# Interface edits in a minibinder against RecU

The starting design is an 89-residue minibinder that lays four strands and a helix against the Holliday junction resolvase RecU of Enterococcus faecalis. All structures and binding effects here are computed estimates that await experimental confirmation.

Target sequence: MKAWSQFEDMIERTNEWYCRNRKGTVTKIPNGTKTIRVGGKPVVIPTNKTGCDFIGHLKGRPIAFDCKSTENKTAFPFYVGNKPMLKDHQKNFLKDFKLSGGTAFLLIQFNKSHQVFLVDVDDYLNMQKT

Starting design: MYRLETQLMDMVLVKDKFKPVISVKGTSIVEKEKEIVKELKKLAKKVRKKLGNASNDEMMRFHYLAFDAETNEMTLYYYMEDGEIEKRR

The predicted pose of the binder on its target:
Amino acid sequence: MKAWSQFEDMIERTNEWYCRNRKGTVTKIPNGTKTIRVGGKPVVIPTNKTGCDFIGHLKGRPIAFDCKSTENKTAFPFYVGNKPMLKDHQKNFLKDFKLSGGTAFLLIQFNKSHQVFLVDVDDYLNMQKT
Amino acid sequence: MYRLETQLMDMVLVKDKFKPVISVKGTSIVEKEKEIVKELKKLAKKVRKKLGNASNDEMMRFHYLAFDAETNEMTLYYYMEDGEIEKRR
């Protein structure tokens, strides 16, 4: 939780600087939630699934990407159990974004080394098959 | 013991592809957690001087990090609009 949220915060601060300096507008897509009232108290529940974490344009290019992190040293876990780390709705969004002319990728942080990798969505899906 | 870094993260275009580049701009070591903010401010002053008296907005671009020397766990600090450095919670 802490490591992935720090990673996203670092990206968001960098994107804020890009926006202020007219290098591009890259916006974090908020998680789909709604507030309902249970016994007169507000309770936040999840609603719609989002297709990616960040979307916009940077240095003249439309971009969309999702952020992932892992505690593993060198191997990214494409599945946790029998569930994929990149969910179907995320996969479909990023593929469609790229097919319509955008740049779509994943930013992956290995938490223990603090290394960050950019993996094009097609390359990611190809590595997931193997 | 804590290893401190100022870093710059940039998405660089290399042959029409984005590449994340993380550049280390300064490093330091402190013994105690209570010393981190003061030392990060010293590192920030060195970066500001190298940039030719960068504004606070330009200094906010950088990431200010403390790594636990035993666990390598990272803690993020923010350079604020008023020039203060605050620990991420």

On the first two strands, binder Met11, Phe18, Pro20 and Ile22 cover a hydrophobic patch of target Leu58, Ile63, Phe105, Val116 and Leu118. The other two strands meet target His114 and a helical stretch from target Gln6 to Thr14, while the binder's second helix reaches target Trp17 and Arg20.

Each variant is built on and compared with the template, the best design so far. Edits carry forward only where stated.

## p.Val12Ala and p.Arg61Tyr

These edits sharply lower predicted affinity. Binder Arg61 rests against target Trp17 and binder Val12 grazes target Lys59, but neither replacement holds a steady contact. The binder shifts, and its Asp10 loses a hydrogen bond to target Tyr18 and a salt bridge to target Lys59.

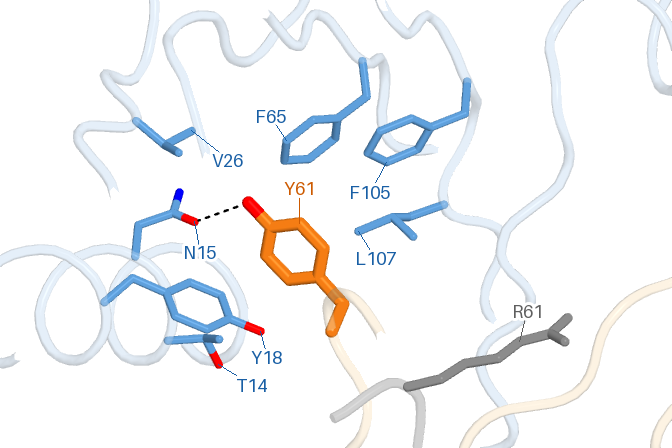
The p.Arg61Tyr site, with the old side chain gray, the new one orange, and target residues including Thr14, Tyr18 and Phe105 blue. Only one of the repeated predictions is pictured each time, with dashes for its possible hydrogen bonds; the text counts only contacts that most of the models share.

## p.Asp10Trp, p.Pro20Gln and p.Leu76His

Carrying these edits, the binder is predicted to be far weaker than the template. It cannot be placed reliably. Tryptophan removes the charge that pairs with target Lys59, while the other edits put polar groups where nonpolar ones meet target Leu118 and Met10, plausibly a poor match.

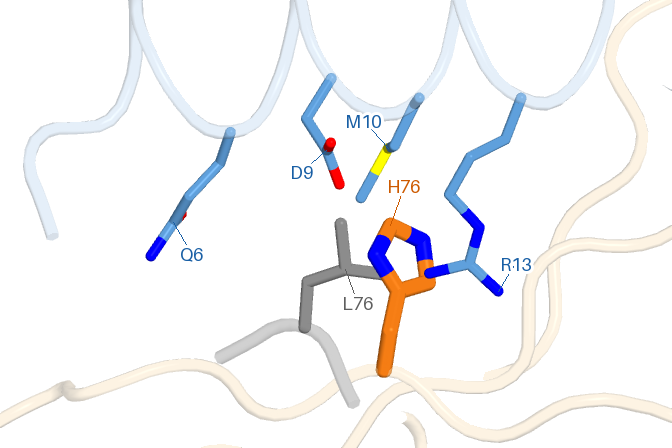
The p.Leu76His site with target Gln6, Asp9, Met10 and Arg13.

## p.Asp10Glu, p.Arg61Glu and p.Asn72Gln

This variant is expected to leave the binder much less able to bind RecU. No dependable arrangement emerges. The charge beside target Trp17 is reversed, and longer side chains at binder positions 10 and 72 may misalign hydrogen bonds to target Tyr18 and the target Lys112 backbone.

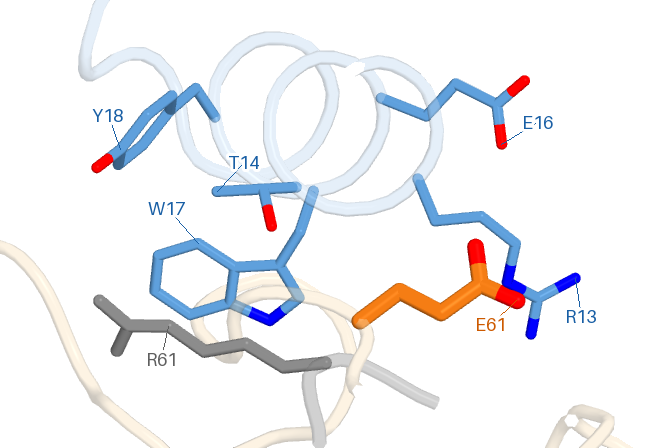
The p.Arg61Glu site with target Arg13, Glu16 and Trp17.

## p.Phe18Trp, p.Glu58Met and p.Asn72Gly

The computed verdict is a severely impaired binder. Binder Trp18 keeps the phenylalanine's contacts and adds target Thr103 and Leu118, while binder position 58 stays peripheral. Binder Gly72, however, loses the hydrogen bonds to target Lys112 and His114, perhaps because glycine also loosens the strand.

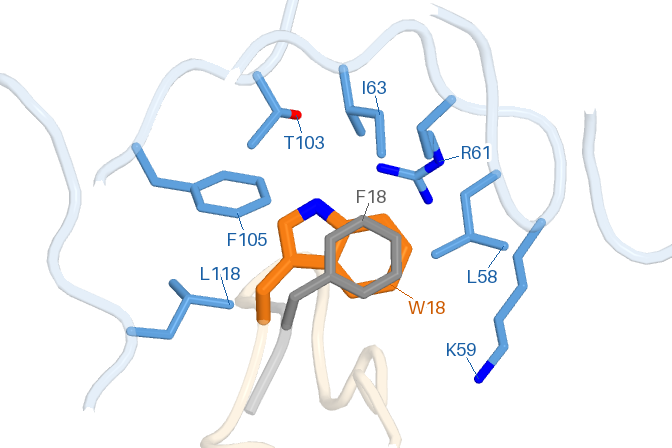
The p.Phe18Trp site with target Leu58, Ile63, Thr103 and Leu118.

## p.Met9Ala, p.Asp57Asn and p.Met60Trp

With these edits in place, modelled binding is far weaker than for the template. The binder's position becomes uncertain. Both methionines touch the target only lightly, whereas binder Asp57 forms a salt bridge with target Arg20 that neutral asparagine cannot reproduce. The size changes may also contribute.

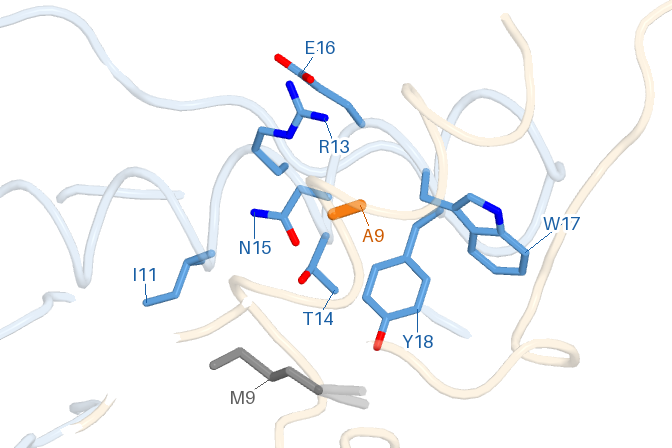
The p.Met9Ala site with target Ile11, Thr14 and Tyr18.

## p.Leu13Glu, p.Phe18Asp and p.Phe67Leu

These edits amount to a large downgrade in predicted binding. No reliable complex results. In the template, binder Leu13 lies along target Arg61, Phe18 covers target Leu58 and Ile63, and Phe67 meets target His114. Burying a carboxylate on the hydrophobic patch is probably costly.

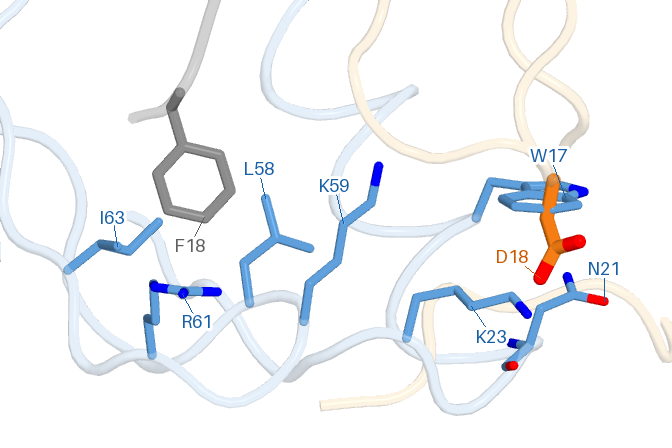
The p.Phe18Asp site with target Leu58, Lys59, Arg61 and Ile63.

## p.Asp10Glu and p.Phe67Met

This pair greatly lowers computed affinity. Binder Glu10 keeps its charge but loses the bonds to target Tyr18 and Lys59, suggesting that length matters here. Binder Met67 still contacts target His114, although the backbone hydrogen bond from binder Asn72 to that histidine disappears.

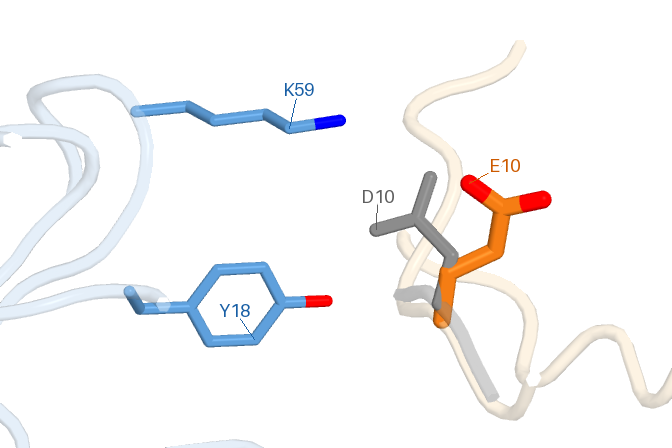
The p.Asp10Glu site with target Tyr18 and Lys59.

## p.Met60Gln and p.Phe67Tyr

Carrying this pair, the binder is predicted to be weaker than the template. Binder position 60 still grazes target Arg13 and Arg20, and binder Tyr67 stays against target His114. Elsewhere, binder Arg88 loses contact with target Ser5 and Gln6. The edited sites themselves offer no clear explanation.

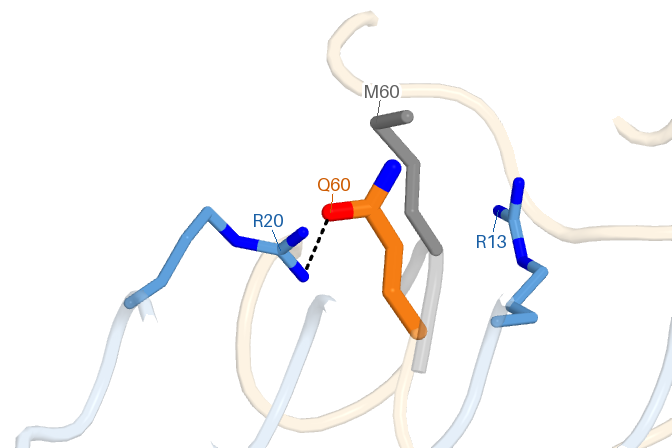
The p.Met60Gln site with target Arg13 and Arg20.

## p.His63Val and p.Glu73Gln

This variant is expected to be far less able to bind. Its placement is unresolved. Binder His63 leans on target Met10 and hydrogen-bonds to target Thr14, a dual role that valine's short, nonpolar side chain cannot fill. Binder Glu73 only brushes target Lys2, though its charge could matter.

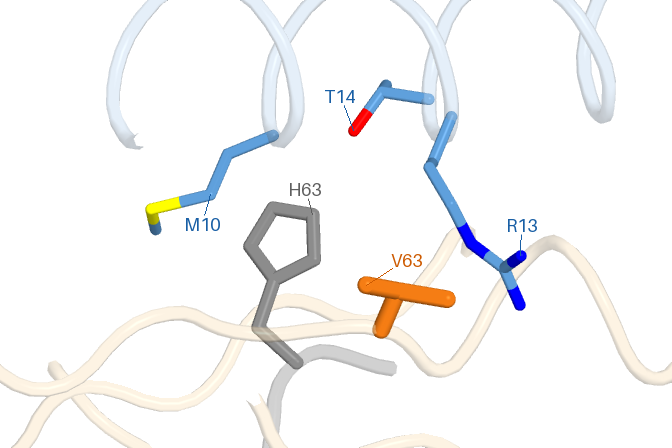
The p.His63Val site with target Met10, Arg13 and Thr14.

## p.Leu13Asn, p.Phe67Gln and p.Leu76Lys

With these edits, predicted binding is much weaker than for the template. The binder finds no convincing position. Hydrophobic side chains facing target Arg61, His114 and Met10 all become polar or charged, which likely raises the cost of excluding water from the interface.

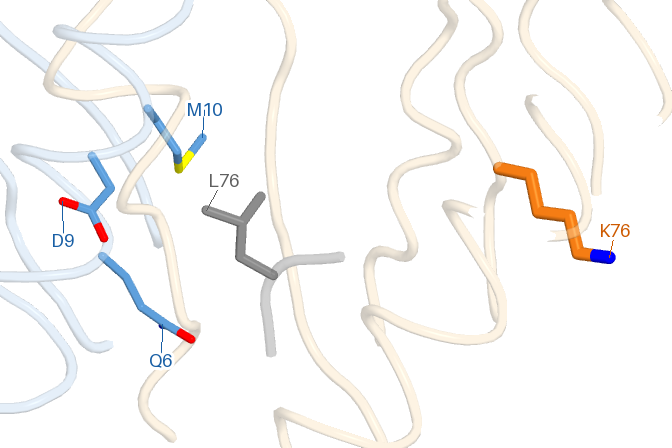
The p.Leu76Lys site with target Gln6, Asp9 and Met10.

## p.Val12Ala and p.Met60Pro

This pair is a major downgrade to modelled binding. Neither original residue has more than a glancing contact, yet the binder docks differently. Proline lacks the amide hydrogen needed within a helix and may distort the binder's second helix, though the alanine's effect cannot be separated.

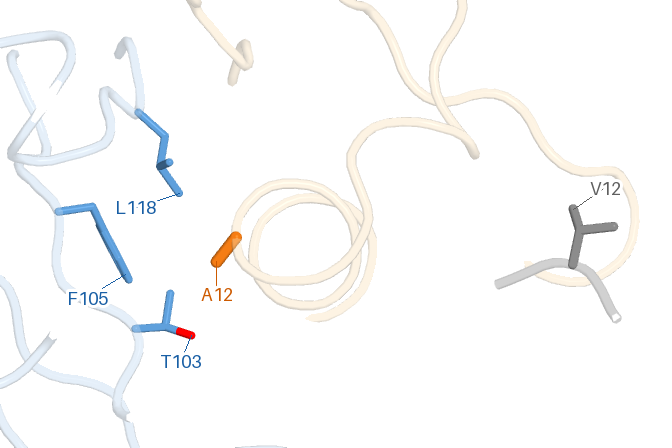
The p.Val12Ala site with target Thr103, Phe105 and Leu118.

## p.Thr6Ile and p.Met11Leu

These edits raise predicted affinity, and both enter the template. Binder Ile6, like the threonine, makes no steady contact. Binder Leu11 keeps the backbone hydrogen bonds to target Tyr18 and Lys59 and the packing against target Leu58, but loses target Phe105. Elsewhere, binder Asp57 gains a hydrogen bond to target Trp17 while binder Tyr78 loses one to target Asp9, so no single contact explains the gain.

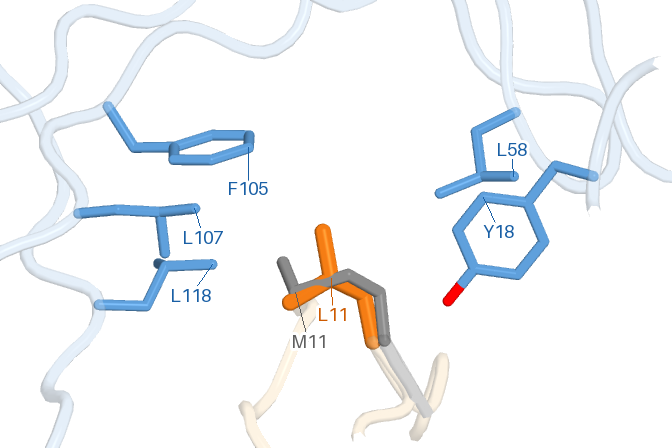
The p.Met11Leu site with target Tyr18, Leu58 and Phe105.

## p.Asp57Glu and p.Phe67Tyr

The computed verdict is an impaired binder. Binder Glu57 retains the salt bridge to target Arg20 but drops hydrogen bonds to target Trp17 and Asn21. Binder Tyr67 still meets target His114, yet binder Asn72 and Met74 lose backbone hydrogen bonds. The added hydroxyl may disturb their strand.

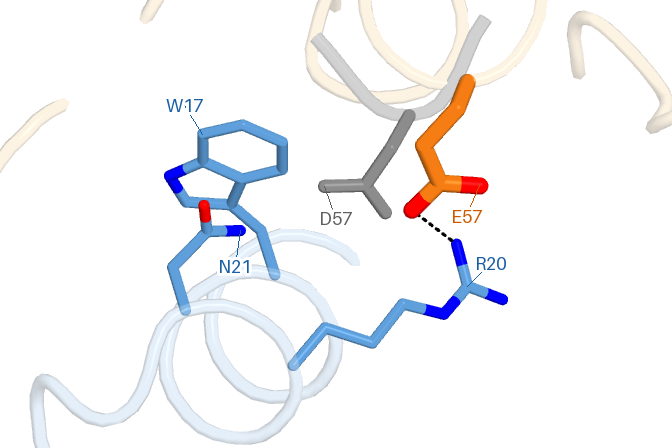
The p.Asp57Glu site with target Trp17, Arg20 and Asn21.

## p.Phe18Ile, p.Arg61Thr and p.Tyr79Asn

With these edits in place, expected binding is far weaker than for the template. Binder Ile18 keeps target Leu58 and gains target Leu118 but leaves target Lys59, Arg61 and Ile63. Binder Thr61 still reaches target Trp17, while binder Asn79 loses the backbone hydrogen bond to target Arg13. The binder shifts, possibly because smaller side chains seat it differently.

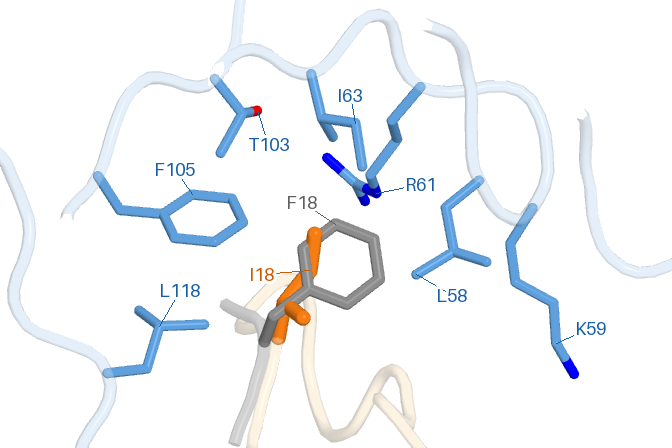
The p.Phe18Ile site with target Leu58, Ile63 and Leu118.

## p.Pro20Leu, p.Lys32Asp and p.Asp57Glu

These edits are an upgrade to predicted binding, and all three join the template. Binder Leu20 keeps target Val116 and Leu118 while releasing target Phe117, and binder Leu11 and Phe18 now reach target Phe105. Leucine plausibly suits both the strand and the hydrophobic patch better than proline.

Binder Asp32 has no steady contact. Binder Glu57 pairs with target Arg20 and hydrogen-bonds to target Asn21 and, through backbone, Trp17. The same glutamate accompanies a predicted loss alongside p.Phe67Tyr, so its own contribution is unclear.

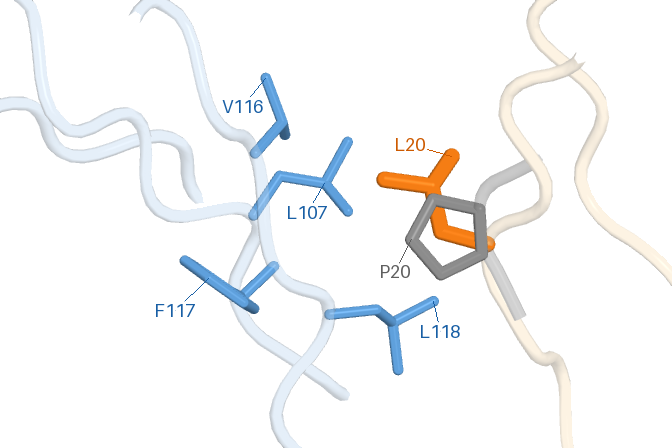
The p.Pro20Leu site with target Val116, Phe117 and Leu118.

## p.Glu57Val, p.Glu73Ser and p.Met74Tyr

These edits steeply lower modelled affinity. Binder Val57 forfeits the polar bonds to target Trp17, Arg20 and Asn21, a likely cost, while binder Ser73 remains marginal. Binder Tyr74 adds a hydrogen bond to the target Phe7 backbone, but binder Asn72 loses its bond to target His114.

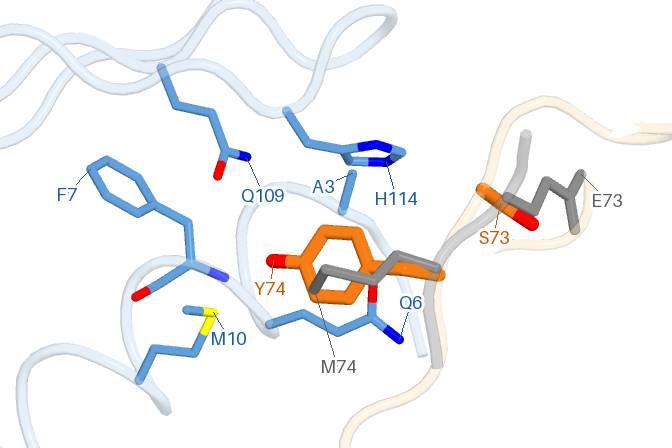
The p.Met74Tyr and p.Glu73Ser sites with target Gln6, Phe7 and His114.

## p.Met9Leu and p.Phe67His

Carrying these edits, the binder is predicted to be much weaker than the template. Binder position 9 remains loosely engaged, while binder His67 loses the contact with target His114, perhaps because its ring is smaller and more polar. The binder shifts, and its Glu57 loses the bonds to target Arg20 and Asn21.

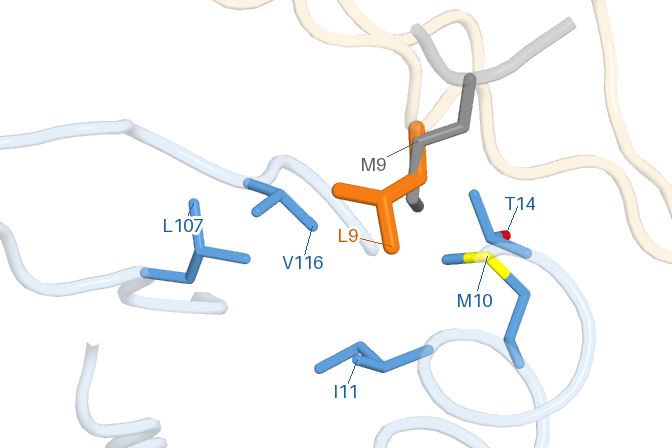
The p.Met9Leu site with target Met10, Thr14 and Val116.

## The resulting design

The best design carries p.Thr6Ile, p.Met11Leu, p.Pro20Leu, p.Lys32Asp and p.Asp57Glu. It is predicted to bind far better than the starting design, with a confidently modelled interface.

Final design: MYRLEIQLMDLVLVKDKFKLVISVKGTSIVEDEKEIVKELKKLAKKVRKKLGNASNEEMMRFHYLAFDAETNEMTLYYYMEDGEIEKRR

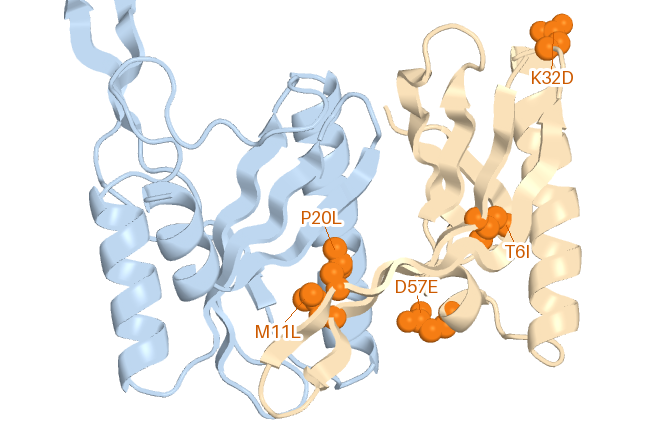
The whole final complex, with the target pale blue, the binder pale orange and side chains that differ from the start as orange spheres.

## What the predictions favor

Because every variant combines edits, preferences at single positions are inferences. The predictions favor hydrophobic cover over target Leu58, Ile63, Phe105, Val116 and Leu118, supplied by binder Leu11, Phe18 and Leu20. They also favor binder Phe67 and Met74 against target His114, and binder Leu76 against target Met10.

Around this packing, the favored polar residues are binder Asp10 for target Tyr18 and Lys59, an acid at binder position 57 for target Arg20, and binder Arg61 for target Trp17. Binder His63, Asn72 and Arg88 add bonds to target Thr14, Lys112 and Asp9, respectively.

The predictions argue against polar or charged groups at the hydrophobic contacts, a neutral residue at binder position 57 and proline in the second helix. Even conservative edits warrant caution, since every variant that replaces binder Asp10, Phe18, Phe67 or Asn72 is predicted to bind more weakly.